# Binder notebook: arsenate reductase (glutaredoxin) from Bacteriovoracales

Target sequence, numbered sequentially: MKKAILIHNPRCSKSRGAKEILEEQGIEFDTIDYLKDGLKEKLLSHLPSLLGLTYKEMVREKEDVYKELGLSNKNPSDKEWIQILMKHPILIERPIFIYGERAVVARPSELVTSIL

Starting nanobody, also numbered sequentially: EVQLVESGGGLVRAGGSLRLSCAASLRSSTLSKYLMGWFRQDPGKEREFVAAINWRNGRTSYPDSVKGRFTISKDNARNAVYLQMNNLKPEDTAVYYCAVTRINRGFVDAFAYWGQGTQVTVSS

Predicted complex (target, then binder):
Amino acid sequence: MKKAILIHNPRCSKSRGAKEILEEQGIEFDTIDYLKDGLKEKLLSHLPSLLGLTYKEMVREKEDVYKELGLSNKNPSDKEWIQILMKHPILIERPIFIYGERAVVARPSELVTSIL
Amino acid sequence: EVQLVESGGGLVRAGGSLRLSCAASLRSSTLSKYLMGWFRQDPGKEREFVAAINWRNGRTSYPDSVKGRFTISKDNARNAVYLQMNNLKPEDTAVYYCAVTRINRGFVDAFAYWGQGTQVTVSS
């Protein structure tokens, strides 16, 4: 069985839509309420390779904390990014669907089907 | 950098059809890692997803509101996508925007490229 994880914010319409589509497709998946429970270091270390993106490309630049930390003018190391995202999970773009060795930022929600 | 030019908007009666076009200009000619798509927006509302196509494998995505009525397609030679809109309804009236983004990235405003928009008006 392929591992399936939805990094989920229940207050986000795109995240709710992604969950609904996966359920309609009959996909078994785990849900992580990342703002409530956080993301673990191991998962954060794998996200860039799963997505084919850098850490900077998977974060929300409009968040106040992004500006407060001056991230537009910095090049944090991978270890620094992981610590930033564990401390400030609001920075993470959502939803993210992980399916086996692939992941997608599902904006719009329908993109969850692109990696099935 | 990507430049997008939409065309094909206009006024049409309910039940009619329109075909929108969007041409992409890339300095590199590599669209194989990209999604292209269409969104629409009423004044004062958020953009609504309409259609997307994965350039590499041709897979398409649609919301339920347009399934069976709208078809997105691509033309590799022209680096263009088309949106065929059939059986148009007054609620399809909106400004339609072409967009392009990296495949696994999603259409996130900070990282997607957007066209200027083309008006579609469907009269009853």

Nobody has measured binding for these designs; the structures and the outcomes alike are computed predictions.

## 1. G106Y

The first variant changes G106, in the binder's CDR3. This glycine only grazes the target's V105, R107 and L111. G106Y binding outlook: likely negative, by a large predicted margin. The running best is still the starting design. The model finds no reliable placement for Y106, so there are no new contacts to read. A likely reason is size: a bulky aromatic ring replaces a residue with no side chain where the two surfaces already meet.

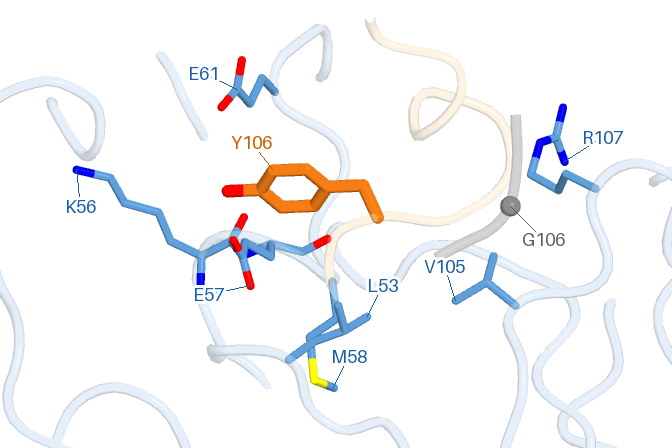
Close-up of G106Y laid onto the earlier design's pose, with the old side chain gray, the new one orange, and target residues including E57, V105 and R107 blue. Only one of the repeated predictions is pictured each time, with dashes for its possible hydrogen bonds; the text goes by what most predictions agree on, which may be fewer bonds.

## 2. S61A

S61 sits in the binder's CDR2, lightly touching the target's E110 and T113. The change removes its hydroxyl. If you make S61A in this binder, predicted binding to the target stays put, and the running best is unchanged. A61 rests against E110 and no longer reaches T113. The serine hydroxyl was making no hydrogen bond to the target here, which probably explains why losing it costs so little.

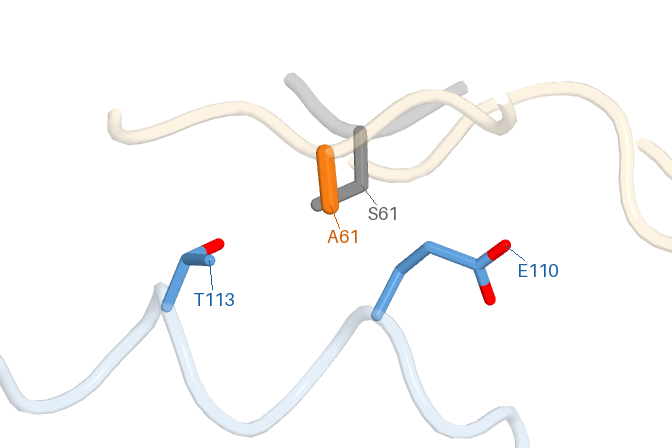
Close-up of S61A with target residues E110 and T113.

## 3. V108T

V108, in CDR3, lies against the target's E93. The change swaps a greasy side chain for a polar one of similar size. With V108T installed, the binder is expected to prove a superior binder, by a plain margin, and the variant becomes the running best. T108 still lies against E93, while the binder's neighboring D109 now forms a salt bridge with the target's K62. Threonine's polarity probably suits the charged glutamate better than valine does.

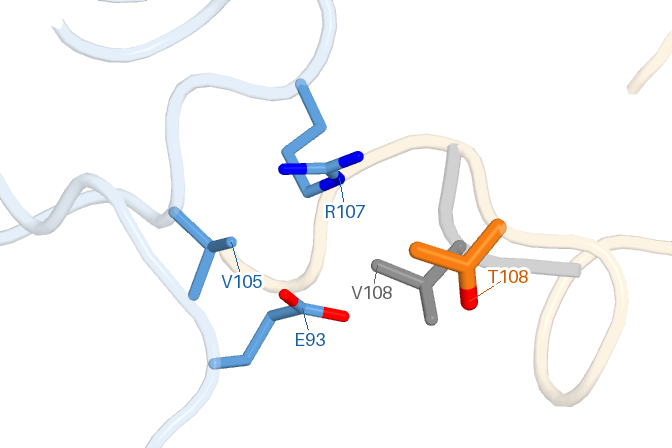
Close-up of V108T with target residues E93, V105 and R107.

## 4. N104V, F107Q, T108A

Three CDR3 changes go in together. N104 lies against the target's L51 and A103, its side chain hydrogen-bonds to the backbone of L51, and its backbone pairs with that of V105. F107 pairs backbone to backbone with the target's R107 and covers P108. T108 lies against E93. If we introduce all three, what we should see is much looser binding, according to the prediction. The running best keeps N104, F107 and T108. No dependable pose emerges for the variant, so its contacts can't be read. The set removes an aromatic ring and two polar side chains, but this result alone can't say which loss matters.

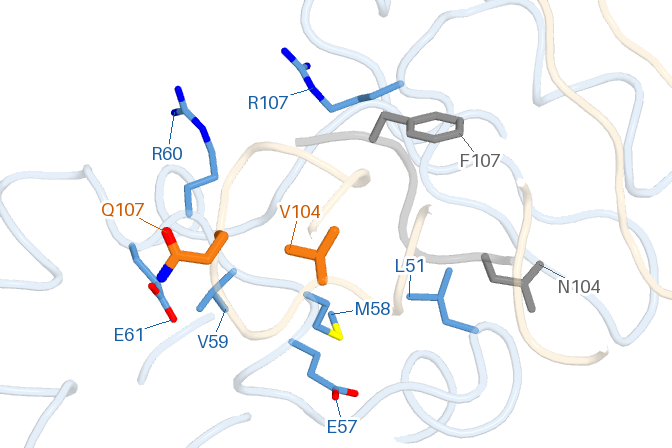
Close-up of N104V and F107Q laid onto the earlier design's pose, with target residues including L51, E57 and R107.

## 5. N104G

This variant changes N104 alone, removing the side chain that touches L51 and A103 and hydrogen-bonds to the backbone of L51. N104G / the target: favorable, by a large predicted margin. It becomes the running best. G104 keeps only the backbone pairing with the target's V105, and the D109 salt bridge to K62 disappears. In CDR2, however, the side chains of N54 and N57 now hydrogen-bond to the backbone of the target's S114, and R59 rests against S114. Losing bulk at 104 probably lets CDR2 sit closer to the target.

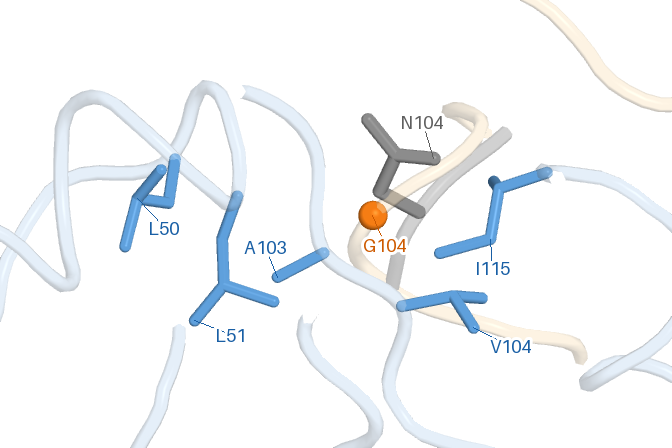
Close-up of N104G with target residues L50, L51, A103, V104 and I115.

## 6. F111M

F111, late in CDR3, lies against the target's E57. The change replaces its ring with a flexible, greasy chain. F111M binding outlook: likely neutral. The running best keeps F111. M111 holds no lasting contact with the target, yet the prediction hardly moves. The inference is that the ring's contact with charged E57 contributes little.

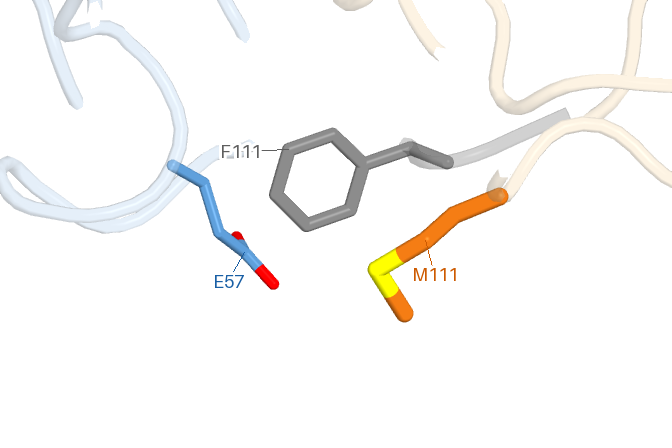
Close-up of F111M with target residue E57.

## 7. L35F, R59I, F111G

Three changes arrive together. L35, in CDR1, sits against the target's L111. R59, in CDR2, hydrogen-bonds through its side chain to the backbone of T113 and rests against S114. F111 touches E57. If you make these changes in this binder, predicted binding to the target goes up, by a plain margin, and the variant becomes the running best.

F35 now reaches V104, L111 and S114. I59 keeps only S114, and G111 touches nothing steadily. Elsewhere in the binder, R105 meets E57, T108 meets E93, and D109 regains its salt bridge with K62. In exchange, T60 loses a backbone hydrogen bond to T113, and S61 loses side-chain hydrogen bonds to T113 and to the backbone of E110. The larger ring at 35 probably helps cover the greasy patch around L111, but the gain belongs to the set.

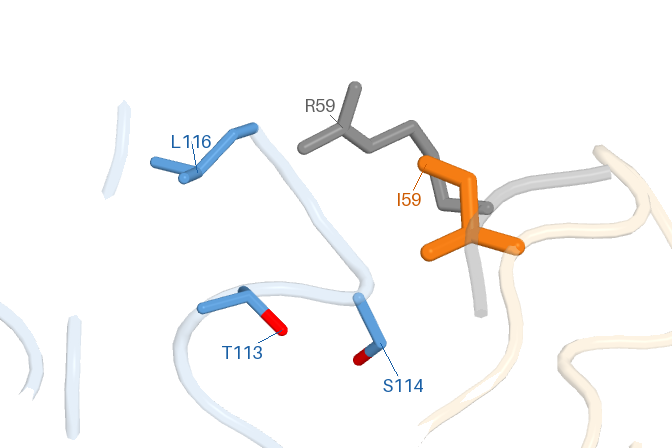
Close-up of R59I with target residues T113, S114 and L116.

## 8. R102Y

The binder's R102, in CDR3, forms a salt bridge with the target's E57, and its side chain hydrogen-bonds to the backbone of G52. The change replaces that charge with an aromatic ring. With R102Y installed, the binder is predicted to prove an inferior binder, by a plain margin. The running best keeps R102. Y102 finds no lasting contact on the target. Tyrosine carries no positive charge to pair with E57, which is the likely reason.

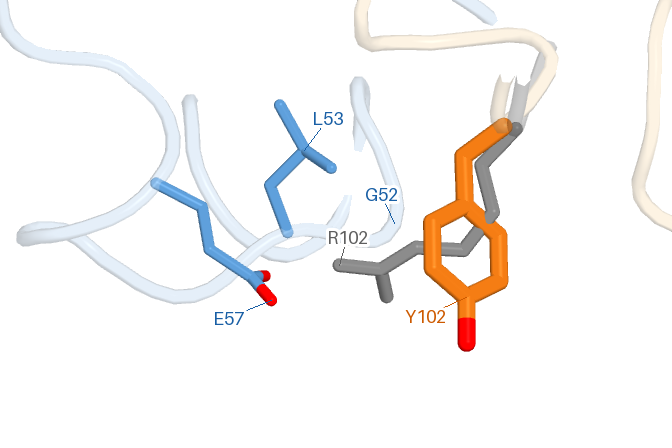
Close-up of R102Y with target residues G52, L53 and E57.

## 9. N54D, R56Y, S61N

This variant makes three CDR2 changes. The side chain of N54 hydrogen-bonds to the backbone of the target's S114. The binder's R56 lies near the target's R102, like charge facing like. S61 rests against E110. If we introduce the set, what we should see is looser binding, by a plain predicted margin. The running best stays as it was.

D54 loses the S114 bond and only brushes the target's R102, while Y56 settles on nothing. N61 does gain a hydrogen bond to T113, but the binder's N57 loses its own bond to S114. The lost S114 bonds probably outweigh the new one, though the three changes aren't separated here.

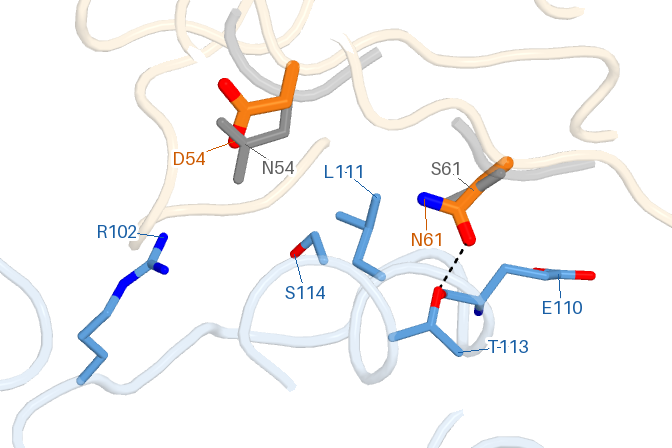
Close-up of S61N and N54D with target residues R102, E110, L111, T113 and S114.

## 10. S61N

Here S61N is made alone. In the running best, S61 rests against the target's E110. S61N / the target: no effect, as far as the prediction shows. S61 stays in the running best. N61 keeps E110 and adds side-chain hydrogen bonds to T113 and to the backbone of E110. Those extra bonds don't register in the prediction, and the contacts don't explain why. The result does suggest that the previous loss came from N54D, R56Y or both.

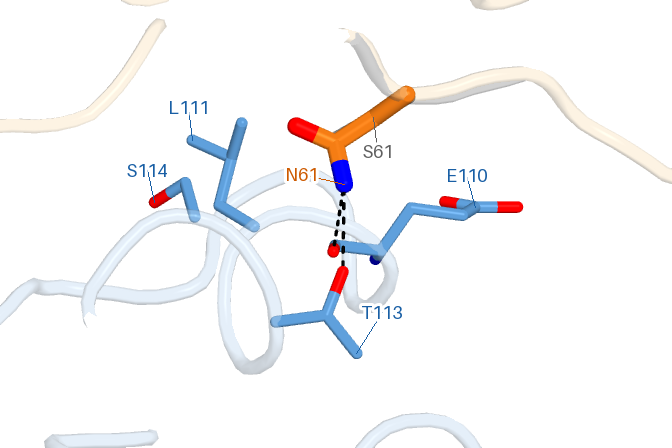
Close-up of S61N with target residues E110, L111, T113 and S114.

## 11. F35L, R56G, I59R

Two of these changes restore starting residues, at 35 and 59; the third removes the side chain of R56. F35 touches V104, L111 and S114; I59 touches S114; and R56 sits near the target's like-charged R102. Binding outlook for the set: likely neutral. The running best is unchanged.

L35 reaches only L111. R59 hydrogen-bonds to the backbone of T113 and touches S114 and L116, and S61 regains hydrogen bonds to T113 and the backbone of E110. G56 makes no steady contact. Polar contacts gained probably offset greasy ones lost, though the combination could hide opposing effects.

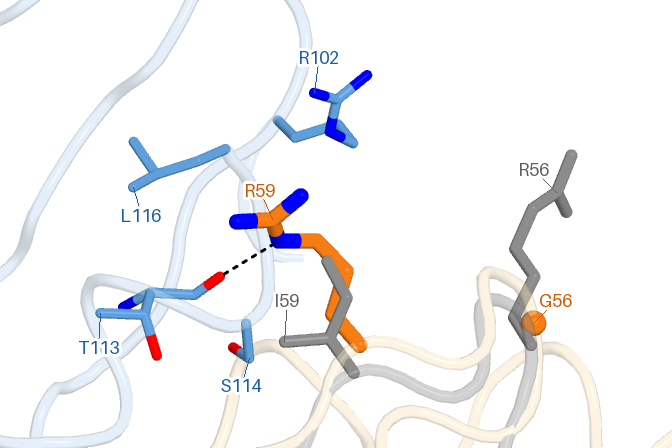
Close-up of I59R and R56G with target residues R102, T113, S114 and L116.

## 12. G104N

This variant returns asparagine to position 104, where the glycine makes only a backbone pairing with the target's V105. If you make G104N in this binder, predicted binding to the target goes down, by a plain margin. G104 stays in the running best. N104 keeps the pairing, hydrogen-bonds to the backbone of L51 and A103, and touches L51, A103 and V104. Yet N54 and N57 lose their bonds to S114, and I59 loses its contact there. The added side chain probably costs more in CDR2 than it earns locally.

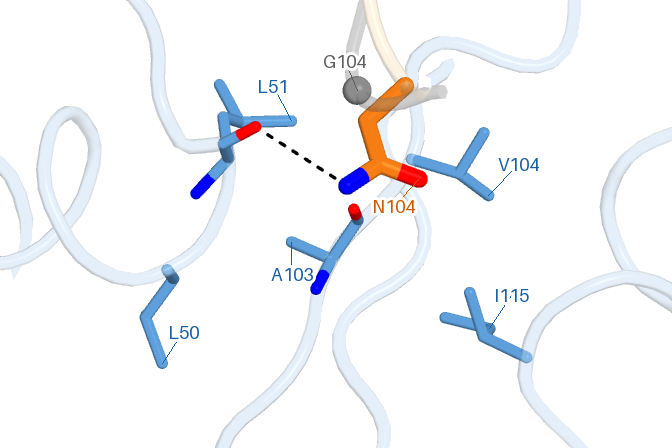
Close-up of G104N with target residues L50, L51, A103, V104 and I115.

## 13. R105I

R105, in CDR3, lies against the target's L53 and E57, and its side chain hydrogen-bonds to the backbone of E57. The change keeps some bulk but drops the charge. With R105I installed, the binder is expected to prove an inferior binder, by a plain margin. R105 remains in the running best. I105 still covers L53 but loses E57, and the binder's R102 gives up its bond to the backbone of G52. Isoleucine can be greasy against L53 but offers nothing polar to E57, a probable cause of the drop.

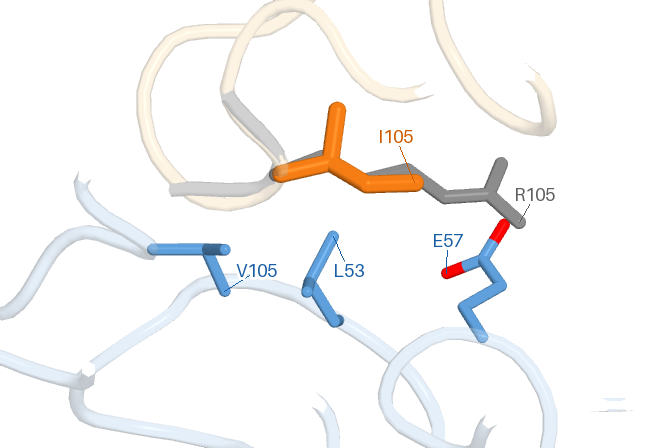
Close-up of R105I with target residues L53, E57 and V105.

## 14. R102N

The binder's R102 is changed again, this time to a shorter, uncharged polar residue. The arginine has its salt bridge to E57 and its bond to the backbone of G52 to lose. If we introduce R102N, what we should see is looser binding, by a plain predicted margin. The running best keeps its arginine. N102 merely rests against the target's L53. Being polar is apparently not enough; the positive charge facing E57 seems to be what counts.

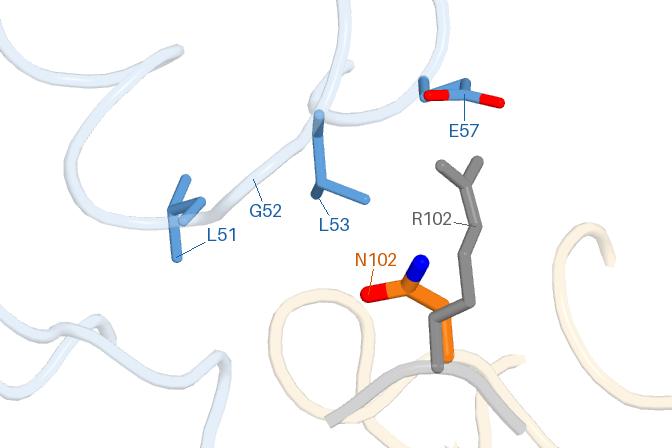
Close-up of R102N with target residues L51, G52, L53 and E57.

## 15. G104V

G104 now gains a compact, greasy side chain. Until this change, its one listed contact is the backbone pairing with the target's V105. G104V / the target: unfavorable, by a large predicted margin. The running best keeps glycine. V104 holds the pairing and also lies against L51 and L53, so the contact list grows while the prediction falls. Side-chain bulk is the likely problem, although no lost contact shows where the cost arises.

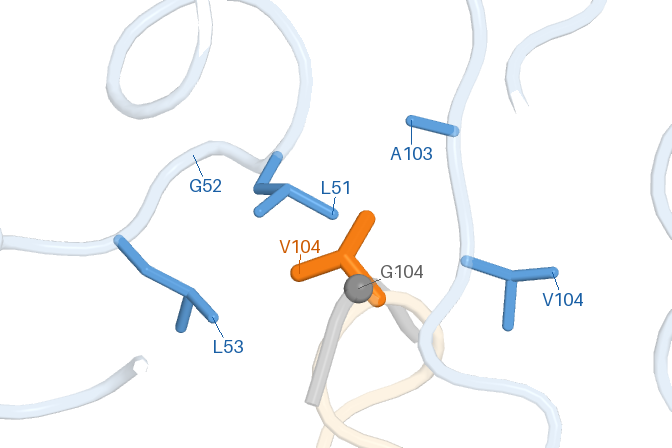
Close-up of G104V with target residues L51, G52, L53, A103 and V104.

## 16. I103L

I103, in CDR3, only brushes the target's V104. The change swaps it for a greasy residue of the same size. I103L binding outlook: likely neutral. I103 stays in the running best. L103 makes similarly faint contact, now with L51 and L53. So close a swap at a spot with so little contact would be expected to change little.

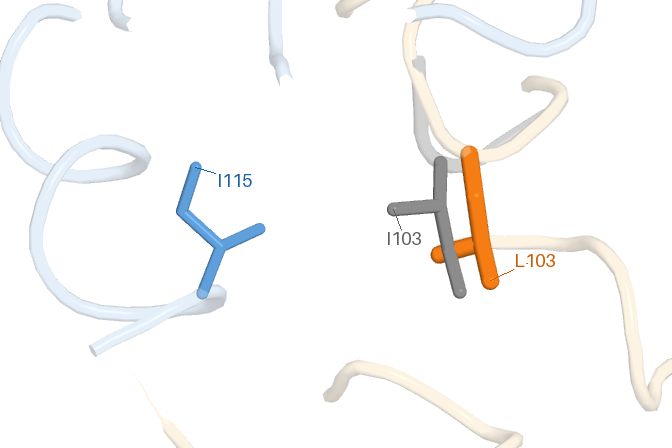
Close-up of I103L with target residue I115.

## 17. G104T

Position 104 now takes threonine, which is both branched and polar. The glycine it replaces pairs through its backbone with the target's V105. If you make G104T in this binder, predicted binding to the target goes down, by a large margin. Glycine stays in the running best. T104 keeps the pairing, touches L51 and hydrogen-bonds to its backbone, while S61 in CDR2 loses its contact with E110. As with asparagine and valine, added contacts around L51 don't repay the probable cost of a side chain here.

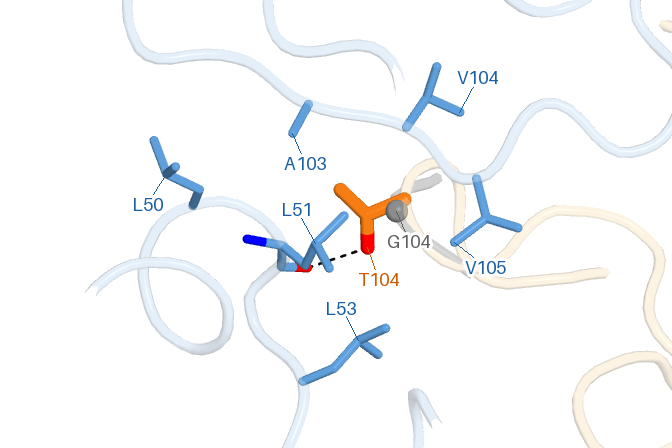
Close-up of G104T with target residues including L51, L53, A103, V104 and V105.

## 18. A52D, R56V, G106S

Two CDR2 changes join one in CDR3. A52 grazes the target's L111, R56 sits near the target's R102, and G106 brushes V105, R107 and L111. With the set installed, the binder is predicted to prove a far inferior binder. The running best is unchanged. The model commits to no trustworthy pose, so nothing can be read from contacts. A charged aspartate beside greasy L111 is a plausible cause, but the three changes aren't separated.

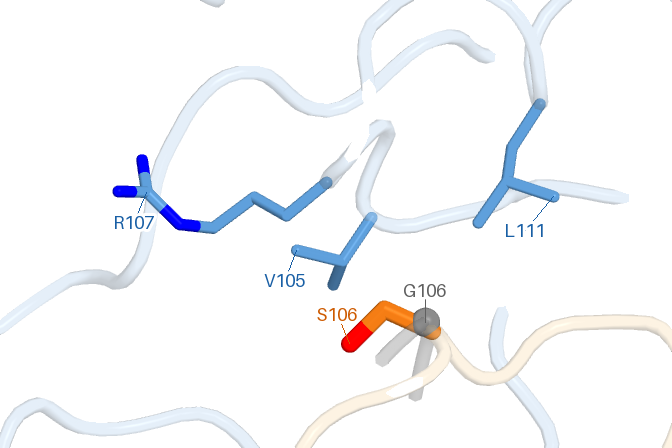
Close-up of G106S with target residues V105, R107 and L111.

## 19. A52L

This variant changes A52 alone, trading the small residue near the target's L111 for a larger greasy one. If we introduce A52L, what we should see is much looser binding, according to the prediction. The running best keeps alanine. L52 does lie against L111, but N54 and N57 lose their hydrogen bonds to the backbone of S114, and I59 loses its contact there. Greasy chemistry matches L111, so size is the likelier fault.

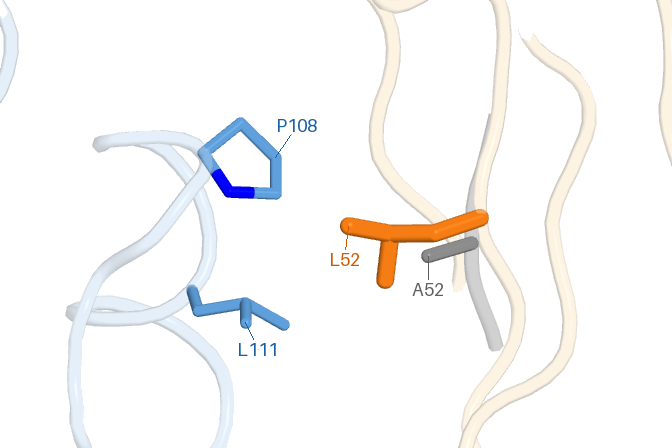
Close-up of A52L with target residues P108 and L111.

## The design that stands

The overall best is the variant from trial 7, predicted to bind far better than the start. It carries L35F, R59I, N104G, V108T and F111G.

Final sequence: EVQLVESGGGLVRAGGSLRLSCAASLRSSTLSKYFMGWFRQDPGKEREFVAAINWRNGITSYPDSVKGRFTISKDNARNAVYLQMNNLKPEDTAVYYCAVTRIGRGFTDAGAYWGQGTQVTVSS

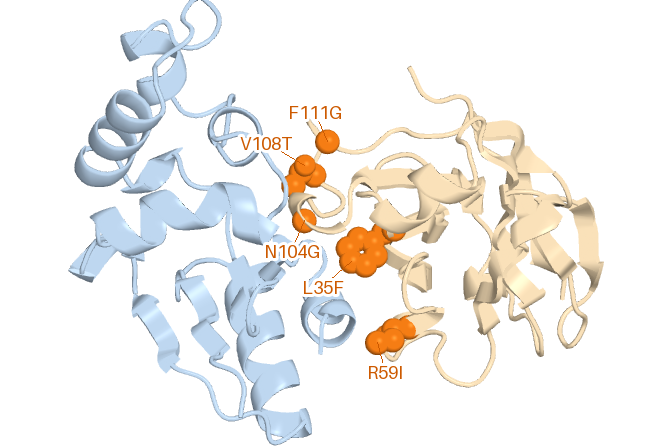
The whole final complex, with the target pale blue, the binder pale orange, and the side chains that differ from the start as orange spheres.

## What this target wants from a binder

The predictions favor positive charge at binder positions 102 and 105, facing the target's E57. At 102, both tyrosine and asparagine do worse than arginine; at 105, so does isoleucine, even though it keeps its contact with L53.

They favor no side chain at all at 104. Glycine beats asparagine in both directions, and valine and threonine fall far behind it, even though all three make extra contacts around L51. Counting contacts at one position is therefore a poor guide: a local gain can disturb CDR2, where N54 and N57 hold the backbone of the target's S114. Those two asparagines look worth keeping, though N54 was changed only within a set and N57 never.

Small residues are also favored at 52 and 106. Leucine at 52 and tyrosine at 106 are each predicted to be far worse on their own. Aspartate at 52 and serine at 106 were tried only together, alongside R56V, so their separate effects remain unknown.

At 108, threonine is favored over valine beside E93. F107 covers P108 and pairs with the target's R107, but its replacement was tried only within a failing set, so its importance is likely rather than shown.

Other positions are more forgiving. Serine, alanine and asparagine at 61 come out level, as do isoleucine and leucine at 103. Phenylalanine at 35 and isoleucine at 59 came in with a gain, yet restoring leucine and arginine alongside R56G changed little, so neither can be called essential. At 111, methionine matches phenylalanine, and glycine was tried only as part of the winning set. Removing R56's charge near the target's R102 has shown no clear benefit.

In short, the predictions favor arginines for E57, slim residues where the loops press close, and caution with any added bulk.